The target is the regulatory chain of a bacterial aspartate carbamoyltransferase: MTMEGTLEVRAIENGTVIDHIPANSLFKIIKILGLDTETHRITFGMNLESKRMGTKAIIKINERFCQQEEINRIAIVAPMAAVNIIKNYDVVEKRAVEVPETIEGFVRCANPKCITNMEPVRTSFTVIHGDEISLRCKYCEKITHQNSIEITK

The starting binder is a nanobody (VHH) of 125 residues: EVQLVESGGGLVQPGGSLTLSCAASGFAVSDNIMAWYRQAPGKKRELVAGILRSGATAYMDSVKGRFTISRDNAKNSVYLQMNSLRAEDTAVYYCATIISLYDPYRGEPYARELWGQGTLVTVSS

This is the structural model for those sequences.
Amino acid sequence: MTMEGTLEVRAIENGTVIDHIPANSLFKIIKILGLDTETHRITFGMNLESKRMGTKAIIKINERFCQQEEINRIAIVAPMAAVNIIKNYDVVEKRAVEVPETIEGFVRCANPKCITNMEPVRTSFTVIHGDEISLRCKYCEKITHQNSIEITK
Amino acid sequence: EVQLVESGGGLVQPGGSLTLSCAASGFAVSDNIMAWYRQAPGKKRELVAGILRSGATAYMDSVKGRFTISRDNAKNSVYLQMNSLRAEDTAVYYCATIISLYDPYRGEPYARELWGQGTLVTVSS
Repeated sequence: MTMEGTLEVRAIENGTVIDHIPANSLFKIIKILGLDTETHRITFGMNLESKRMGTKAIIKINERFCQQEEINRIAIVAPMAAVNIIKNYDVVEKRAVEVPETIEGFVRCANPKCITNMEPVRTSFTVIHGDEISLRCKYCEKITHQNSIEITK
Repeated sequence: EVQLVESGGGLVQPGGSLTLSCAASGFAVSDNIMAWYRQAPGKKRELVAGILRSGATAYMDSVKGRFTISRDNAKNSVYLQMNSLRAEDTAVYYCATIISLYDPYRGEPYARELWGQGTLVTVSS
């Protein structure tokens, strides 16, 4: 059964609903999950009101159950996101977004002279917690702020 | 080289209409998610509308039914048709995307946000 209006998490038969996405992070999350090549499996809502973040977005992914590793990558750009696994129009699992202590391999270092941008060296960052998450590169120590994060595959 | 160029902004009366255009160079709009953002003076930038590769669209609640995002693959352009304009729609409007670039050192693609310089829309009596 689909609830009206303001609660859309159960609006799909099977899949994943990601809620509480900052509006500016929507397209980064779509890229992290590889959804930018999908032609028919996703829908999204934009700029829903949220007292905490002002506006928010929702992504609904039909027929795909996101893995915890994917969910944790979302934490970097949407640490308050709520992830719901839907089966038969019901929420069967709510998965926490967990902000890891380190980030390896899927974020590009912002310093063009970093060894990771000049050689085939995997990136590695320490997560700095605060009002917004920041990443300190373990090689060159440059700080990448949350809004400047560039996602790699 | 990749580029986005917005045009079509201007002064318009409340209730009027305006069409913004975004011309892309160096990549195909049909291969990428395309979006319009806006930023009013003293406010944070907000996402107004988006269009996926599939053609699926989404809008902020306050513009639903008034604004339409579309693309023209032959002209490699994205548009924002704005109807029933209100004073609150006054802002600089930006076209934006996420493009894939190639990292020659790791031999793999990566994503980068690409932004236009913006076009001013003023809705005033």

The site has two parts. In one, target Leu26, Phe27 and Ile30 on a helix join Phe44 and Met46 on a strand to form a hydrophobic patch, bordered by Lys28, Lys31 and a loop running from Asp36 to Thr39. The nanobody covers it with CDR1, CDR2, part of its framework and the base of CDR3. The other part, met by the rest of CDR3, is more polar and consists of target loops around Arg108, Thr116 to Val121, and the terminal stretch from Glu150 to Lys153.

Residues are numbered sequentially along each chain, without an antibody numbering scheme. Each design is made from, and compared with, the best one so far, called the working design. All structures and binding outcomes here are computational estimates, and none has been measured.

## Design 1: position 103

The swap p.Asp103Asn in CDR3 is predicted to be helpful and enters the working design. The aspartate forms a salt bridge with target Arg108, whereas the neutral asparagine hydrogen-bonds to the backbone of target Asn117. Nearby, binder Arg106 gains hydrogen bonds to the backbone of target Glu119 and Val121, and binder Glu108 meets target Thr152, although binder Tyr105 loses contact with Asn117. An amide can donate a hydrogen bond where a carboxylate cannot, and the resulting fit of the loop appears to be worth more than the lost charge pair.

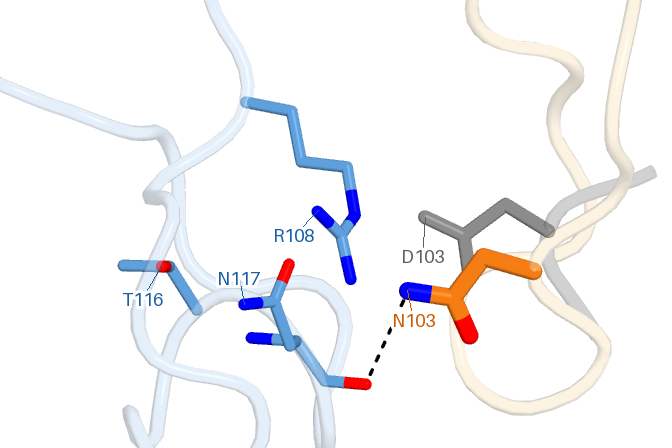
The swap p.Asp103Asn, with the old side chain in gray, the new one in orange, and target Arg108, Thr116 and Asn117 in blue. Here and below, any dashes link polar atoms that lie close in one sampled model; the description keeps to bonds found in a majority of the models.

## Design 2: position 98

With p.Ile98Leu, at the base of CDR3, predicted affinity increases, and the swap is kept. In the working design, isoleucine rests against target Lys28 and Lys31. Leucine retains both and also reaches Phe27, while binder Ser54 gains a hydrogen bond to the backbone of target Glu38. The two side chains are isomers, so the likely explanation is shape: branching one carbon farther from the backbone may fit better between the aromatic ring and the aliphatic stems of the lysines.

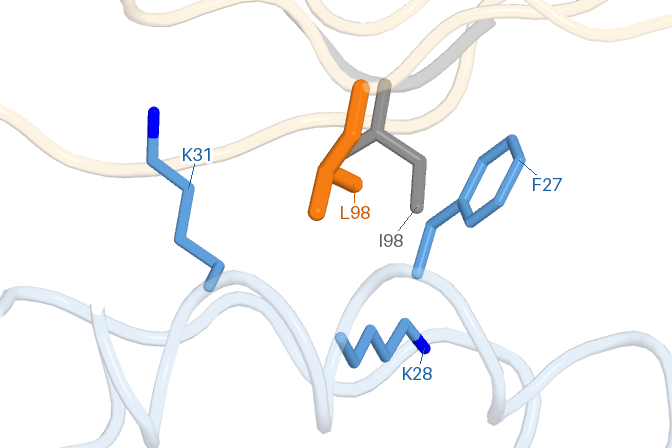
The swap p.Ile98Leu beside target Phe27, Lys28 and Lys31.

## Design 3: positions 53 and 59

Predicted binding is much weaker with p.Arg53Pro + p.Tyr59Arg, both in CDR2, and neither is retained. Binder Arg53 lies against target Asp36 and Thr37, holding Asp36 through a salt bridge and a hydrogen bond between backbones. Proline has neither the charge nor a backbone NH, and it sits against target Met46 in a shifted pose. Binder Ser54, Leu98 and Asn103 also lose their contacts with target Glu38, Lys28 and Asn117, respectively. Position 59 has no consistent partner before or after. The contacts cast suspicion on the proline, but the effects of the two swaps cannot be separated.

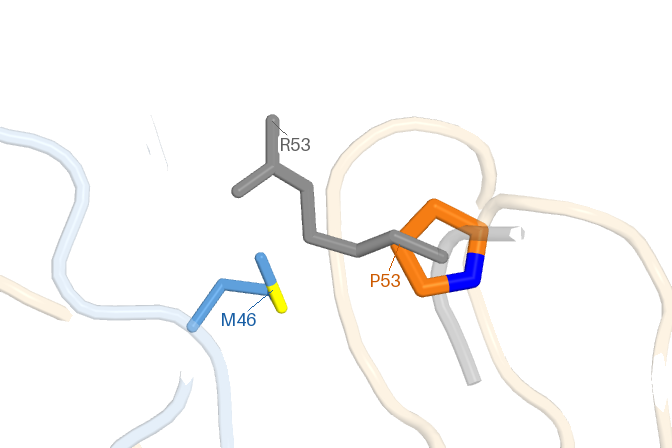
The swap p.Arg53Pro near target Met46, with the old binder superimposed on the new pose.

## Design 4: position 106

The CDR3 swap p.Arg106Tyr is predicted to be very harmful and is set aside. Arginine lies along target Thr116 and hydrogen-bonds to the backbone of Thr116, Glu119 and Val121. The tyrosine variant cannot be placed reliably on the target, so its contacts are unknown. A plausible reading is that this target loop suits a flexible side chain with several hydrogen-bond donors, which a rigid ring with a single hydroxyl cannot replace.

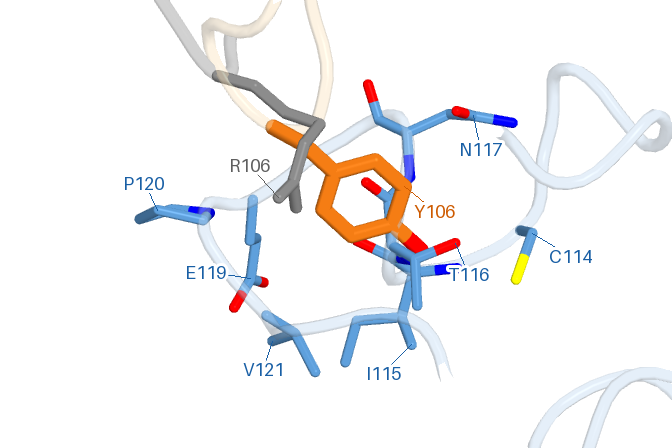
The p.Arg106Tyr variant overlaid on the earlier design's pose, with target residues including Thr116, Glu119 and Val121.

## Design 5: position 53

Predicted affinity decreases with p.Arg53His, so the working design keeps its arginine. The salt bridge and backbone hydrogen bond to target Asp36 disappear, and the nanobody adopts a different pose in which histidine only grazes target Ala23 and Met46. Histidine is shorter than arginine and mostly uncharged at neutral pH. Since the proline-containing variant also moves, the link from Arg53 to Asp36 probably helps to orient CDR2.

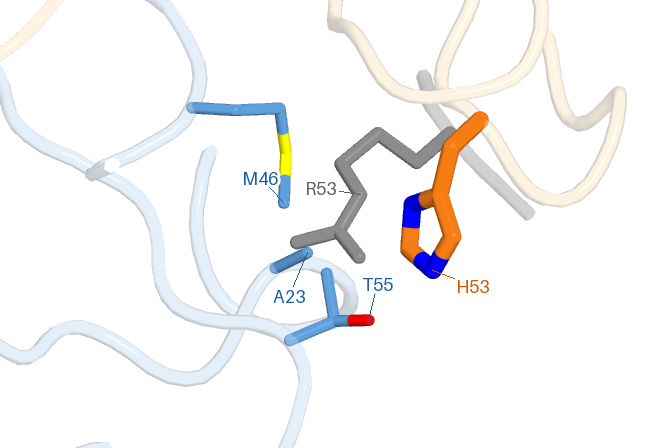
The swap p.Arg53His with target Ala23, Met46 and Thr55, the old binder being superimposed on the new pose.

## Design 6: position 113

Introducing p.Glu113Trp near the end of CDR3 makes predicted binding far weaker, and the swap is dropped. Glutamate both touches target Lys28 and forms a salt bridge with it. Tryptophan still touches the lysine but cannot balance its charge. Elsewhere, binder Ser100 gains a hydrogen bond to target Lys31, and binder Ser54 loses its bond to the backbone of target Glu38. Charge complementarity seems to matter more than added bulk at this edge of the helix.

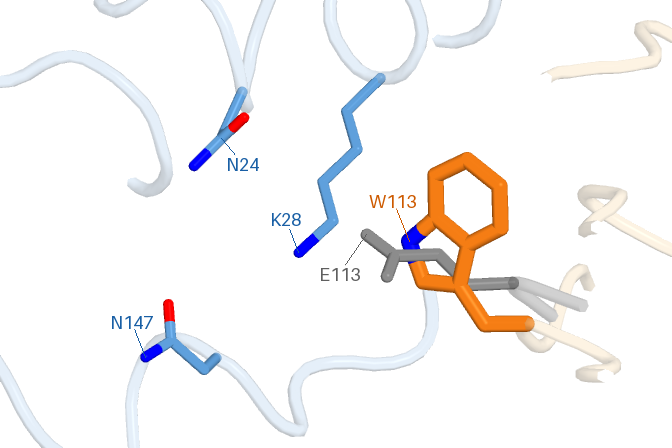
The swap p.Glu113Trp alongside target Asn24, Lys28 and Asn147.

## Design 7: position 110

For p.Tyr110Leu in CDR3, predicted affinity decreases sharply, leaving the working design unchanged. The tyrosine is seated against target Arg108, Glu150 and Thr152, while the leucine variant yields no dependable model of the complex. A flat ring with a polar tip is well suited to lying among charged and polar side chains. Leucine offers hydrophobicity without either feature, which is apparently insufficient here.

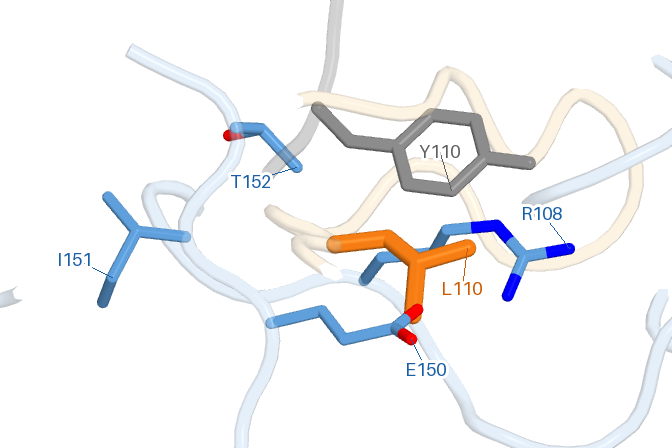
The p.Tyr110Leu variant overlaid on the earlier design's pose, with target Arg108, Glu150, Ile151 and Thr152.

## Design 8: position 105

The swap p.Tyr105Asn, also in CDR3, is predicted to be harmless, but it brings no clear gain and is not carried forward. Both side chains contact target Met118, and asparagine adds a hydrogen bond to the backbone of target Asn117. That bond may compensate for the smaller surface, or the position may simply contribute little. In either case, an aromatic ring does not seem necessary.

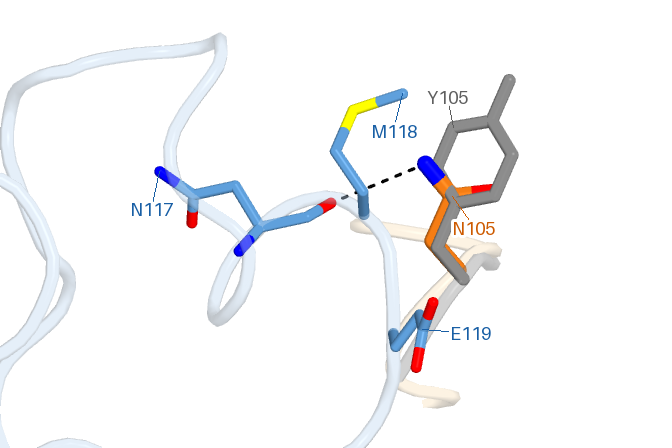
The swap p.Tyr105Asn next to target Asn117, Met118 and Glu119.

## Design 9: position 34

Predicted binding is about the same with p.Met34Leu in CDR1, and methionine stays. Either residue makes only glancing contact with target Phe27, and binder Leu47 loses its contact with that ring in the variant. This position usually points into the core of a nanobody, which could explain why a conservative hydrophobic exchange matters little to the interface.

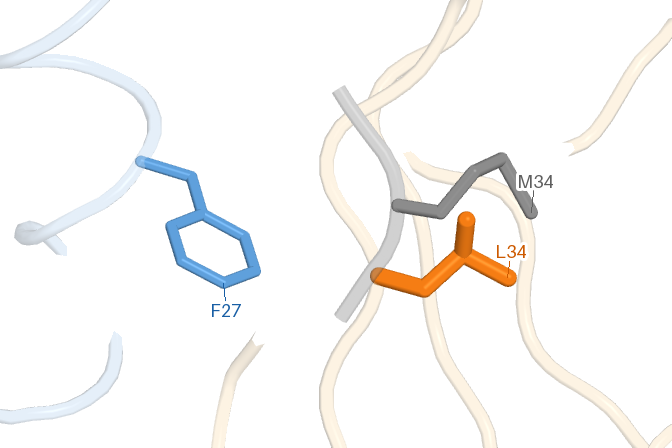
The swap p.Met34Leu and target Phe27.

## Design 10: position 110

With p.Tyr110Asp, predicted binding is much weaker, and the swap is rejected. As with leucine, no trustworthy placement emerges once the ring that lies against target Arg108, Glu150 and Thr152 is removed. Aspartate could in principle pair with Arg108, but it is short and would also bring negative charge near Glu150. That both a hydrophobic and an acidic replacement fare badly suggests a need for the size and shape of tyrosine.

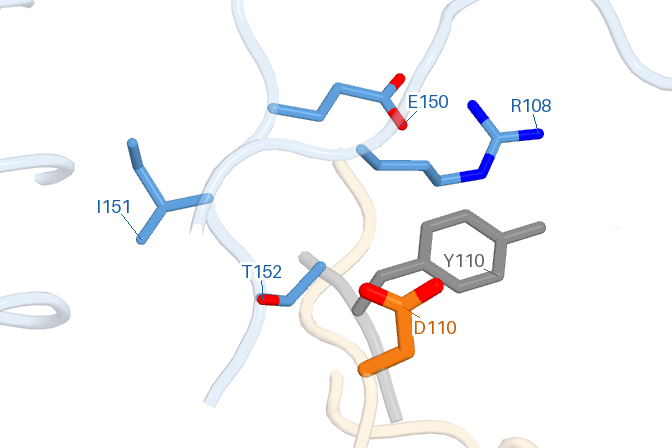
The swap p.Tyr110Asp with target Arg108, Glu150, Ile151 and Thr152.

## Design 11: positions 58 and 111

Predicted affinity increases with p.Ala58Ile + p.Ala111Tyr, and both swaps join the working design. In CDR2, Ala58 touches target Phe44, whereas isoleucine extends to Leu26 as well. In CDR3, Tyr111 preserves the alanine's backbone hydrogen bond with target Ile151 and adds side-chain packing against Ile151 and Lys31, spanning the two parts of the site. Binder Pro109 also gains a backbone hydrogen bond with target Lys153. Each larger residue plausibly fills space that alanine leaves empty, but the benefit can be assigned only to the pair.

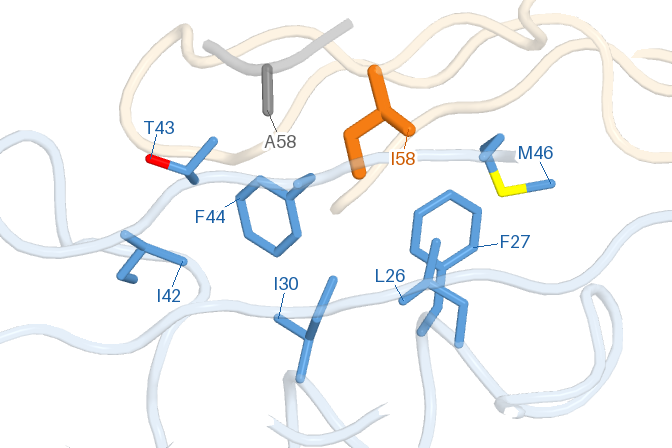
The swap p.Ala58Ile among target residues including Leu26, Phe27, Ile30, Phe44 and Met46.

## Design 12: position 98

The reversion p.Leu98Ile is predicted to be harmful, so leucine remains. Leucine contacts target Phe27, Lys28 and Lys31, while isoleucine here loses Lys31. New contacts from binder Ile58 to Phe27 and from binder Glu113 to Lys28 do not make up the difference. The partner that isoleucine misses differs from that in Design 2, yet both comparisons suggest that leucine covers this face of the helix more completely.

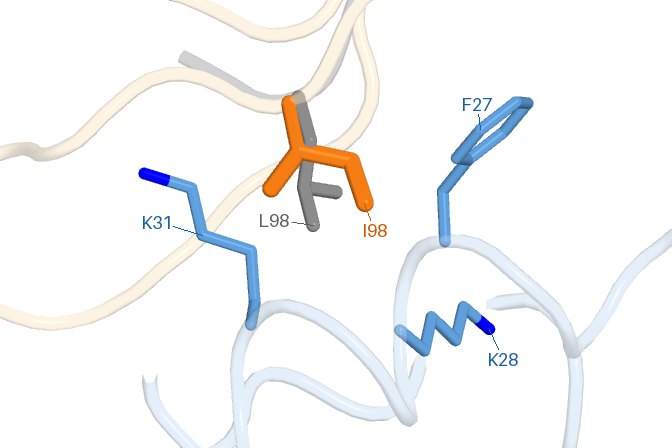
The swap p.Leu98Ile beside target Phe27, Lys28 and Lys31.

## Design 13: position 112

The CDR3 swap p.Arg112Asn causes a large decrease in predicted affinity and is not kept. Arginine lies against target Glu150 and forms a salt bridge with it, despite being close to the like-charged target Arg108. Asparagine removes that potential repulsion but offers Glu150 only a hydrogen bond. The backbone bond from binder Pro109 to target Lys153 and the salt bridge from binder Glu113 to target Lys28 are lost too. The arginine's charge pair therefore seems to outweigh the repulsion and may steady the neighbouring loop.

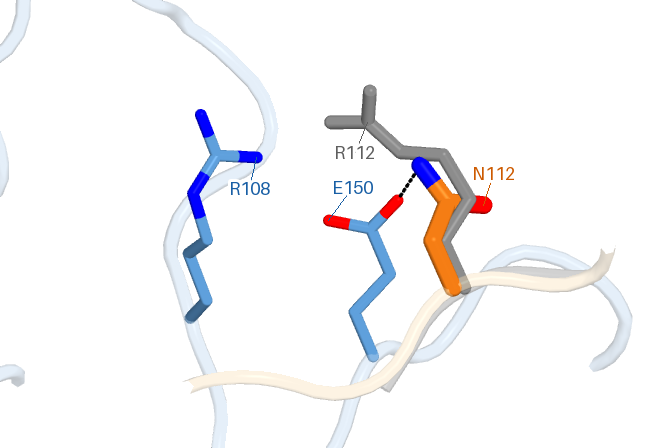
The swap p.Arg112Asn near target Arg108 and Glu150.

## Design 14: position 58

Predicted affinity is essentially unchanged by p.Ile58Leu, and the working design keeps isoleucine. Leucine maintains the contact with target Phe44 but gives up Leu26, which suggests that the latter contact is dispensable. Unlike position 98, this position accepts either isomer. Because both are larger than alanine, the comparison does not reveal which swap accounts for the gain in Design 11.

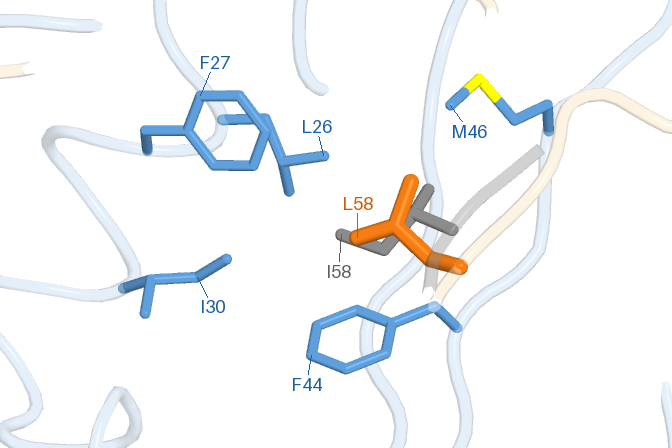
The swap p.Ile58Leu among target Leu26, Phe27, Ile30, Phe44 and Met46.

## Design 15: position 33

With p.Ile33Val in CDR1, predicted binding is weaker, and the swap is discarded. Isoleucine reaches target Phe27, Ile30 and Asp36, whereas valine, one carbon smaller, retains only Phe27. Binder Tyr110 gains a hydrogen bond to target Arg108 and binder Glu113 settles against target Lys28, without offsetting the loss. The shorter side chain probably leaves a gap over the hydrophobic patch.

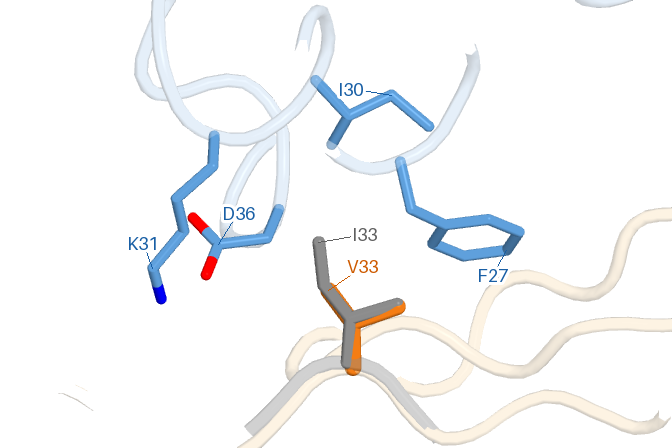
The swap p.Ile33Val with target Phe27, Ile30, Lys31 and Asp36.

## Design 16: position 30

The CDR1 swap p.Ser30Arg is predicted to be harmless, though without benefit, and is not adopted. Neither serine nor arginine makes a lasting contact with the target. The position presumably faces solvent, where added length and charge are easily accommodated.

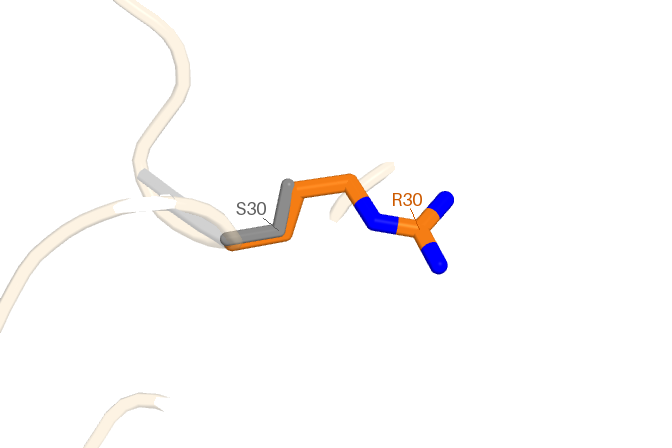
The swap p.Ser30Arg, with no target residue near enough to be shown.

## The final design and what the target favors

The best design overall is Design 11, which carries p.Ala58Ile + p.Ile98Leu + p.Asp103Asn + p.Ala111Tyr relative to the start. Its predicted binding is far stronger than that of the starting nanobody, although confidence in the modelled interface is only moderate.

Its sequence is: EVQLVESGGGLVQPGGSLTLSCAASGFAVSDNIMAWYRQAPGKKRELVAGILRSGATIYMDSVKGRFTISRDNAKNSVYLQMNSLRAEDTAVYYCATLISLYNPYRGEPYYRELWGQGTLVTVSS

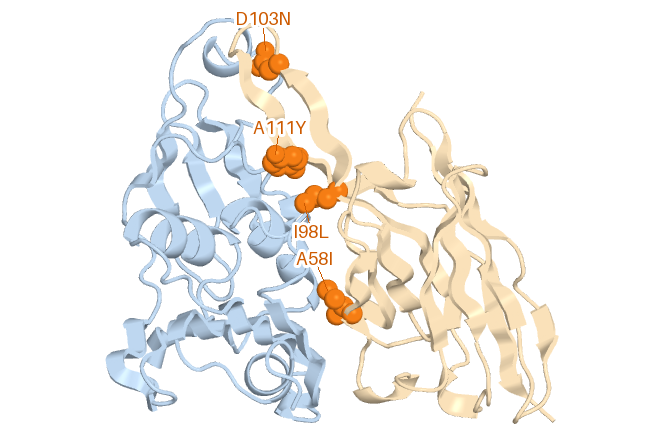
The whole final complex, with the target in pale blue, the binder in pale orange and the side chains that differ from the start as orange spheres.

Over the hydrophobic patch around target Phe27 and Phe44, the predictions favor closely fitted aliphatic side chains on the binder: isoleucine rather than valine at 33, leucine rather than isoleucine at 98, and either isoleucine or leucine at 58. Tyrosine at 111, favored in combination with the larger residue at 58, connects the target's helix to its terminal stretch.

Around this patch, they favor complementary charges, with binder Arg53 facing target Asp36, binder Arg112 facing target Glu150, and binder Glu113 facing target Lys28. The backbone of the target loop from Thr116 to Val121 is best served by hydrogen-bond donors, namely binder Asn103 and Arg106, and the surface formed by target Arg108, Glu150 and Thr152 by the ring of binder Tyr110.

The predictions argue against removing the charge at binder positions 53, 112 or 113, exchanging Arg106 for tyrosine, or replacing Tyr110 with a smaller, non-aromatic residue. Binder positions 30, 34 and 105 tolerate the swaps examined and appear to offer room for variation.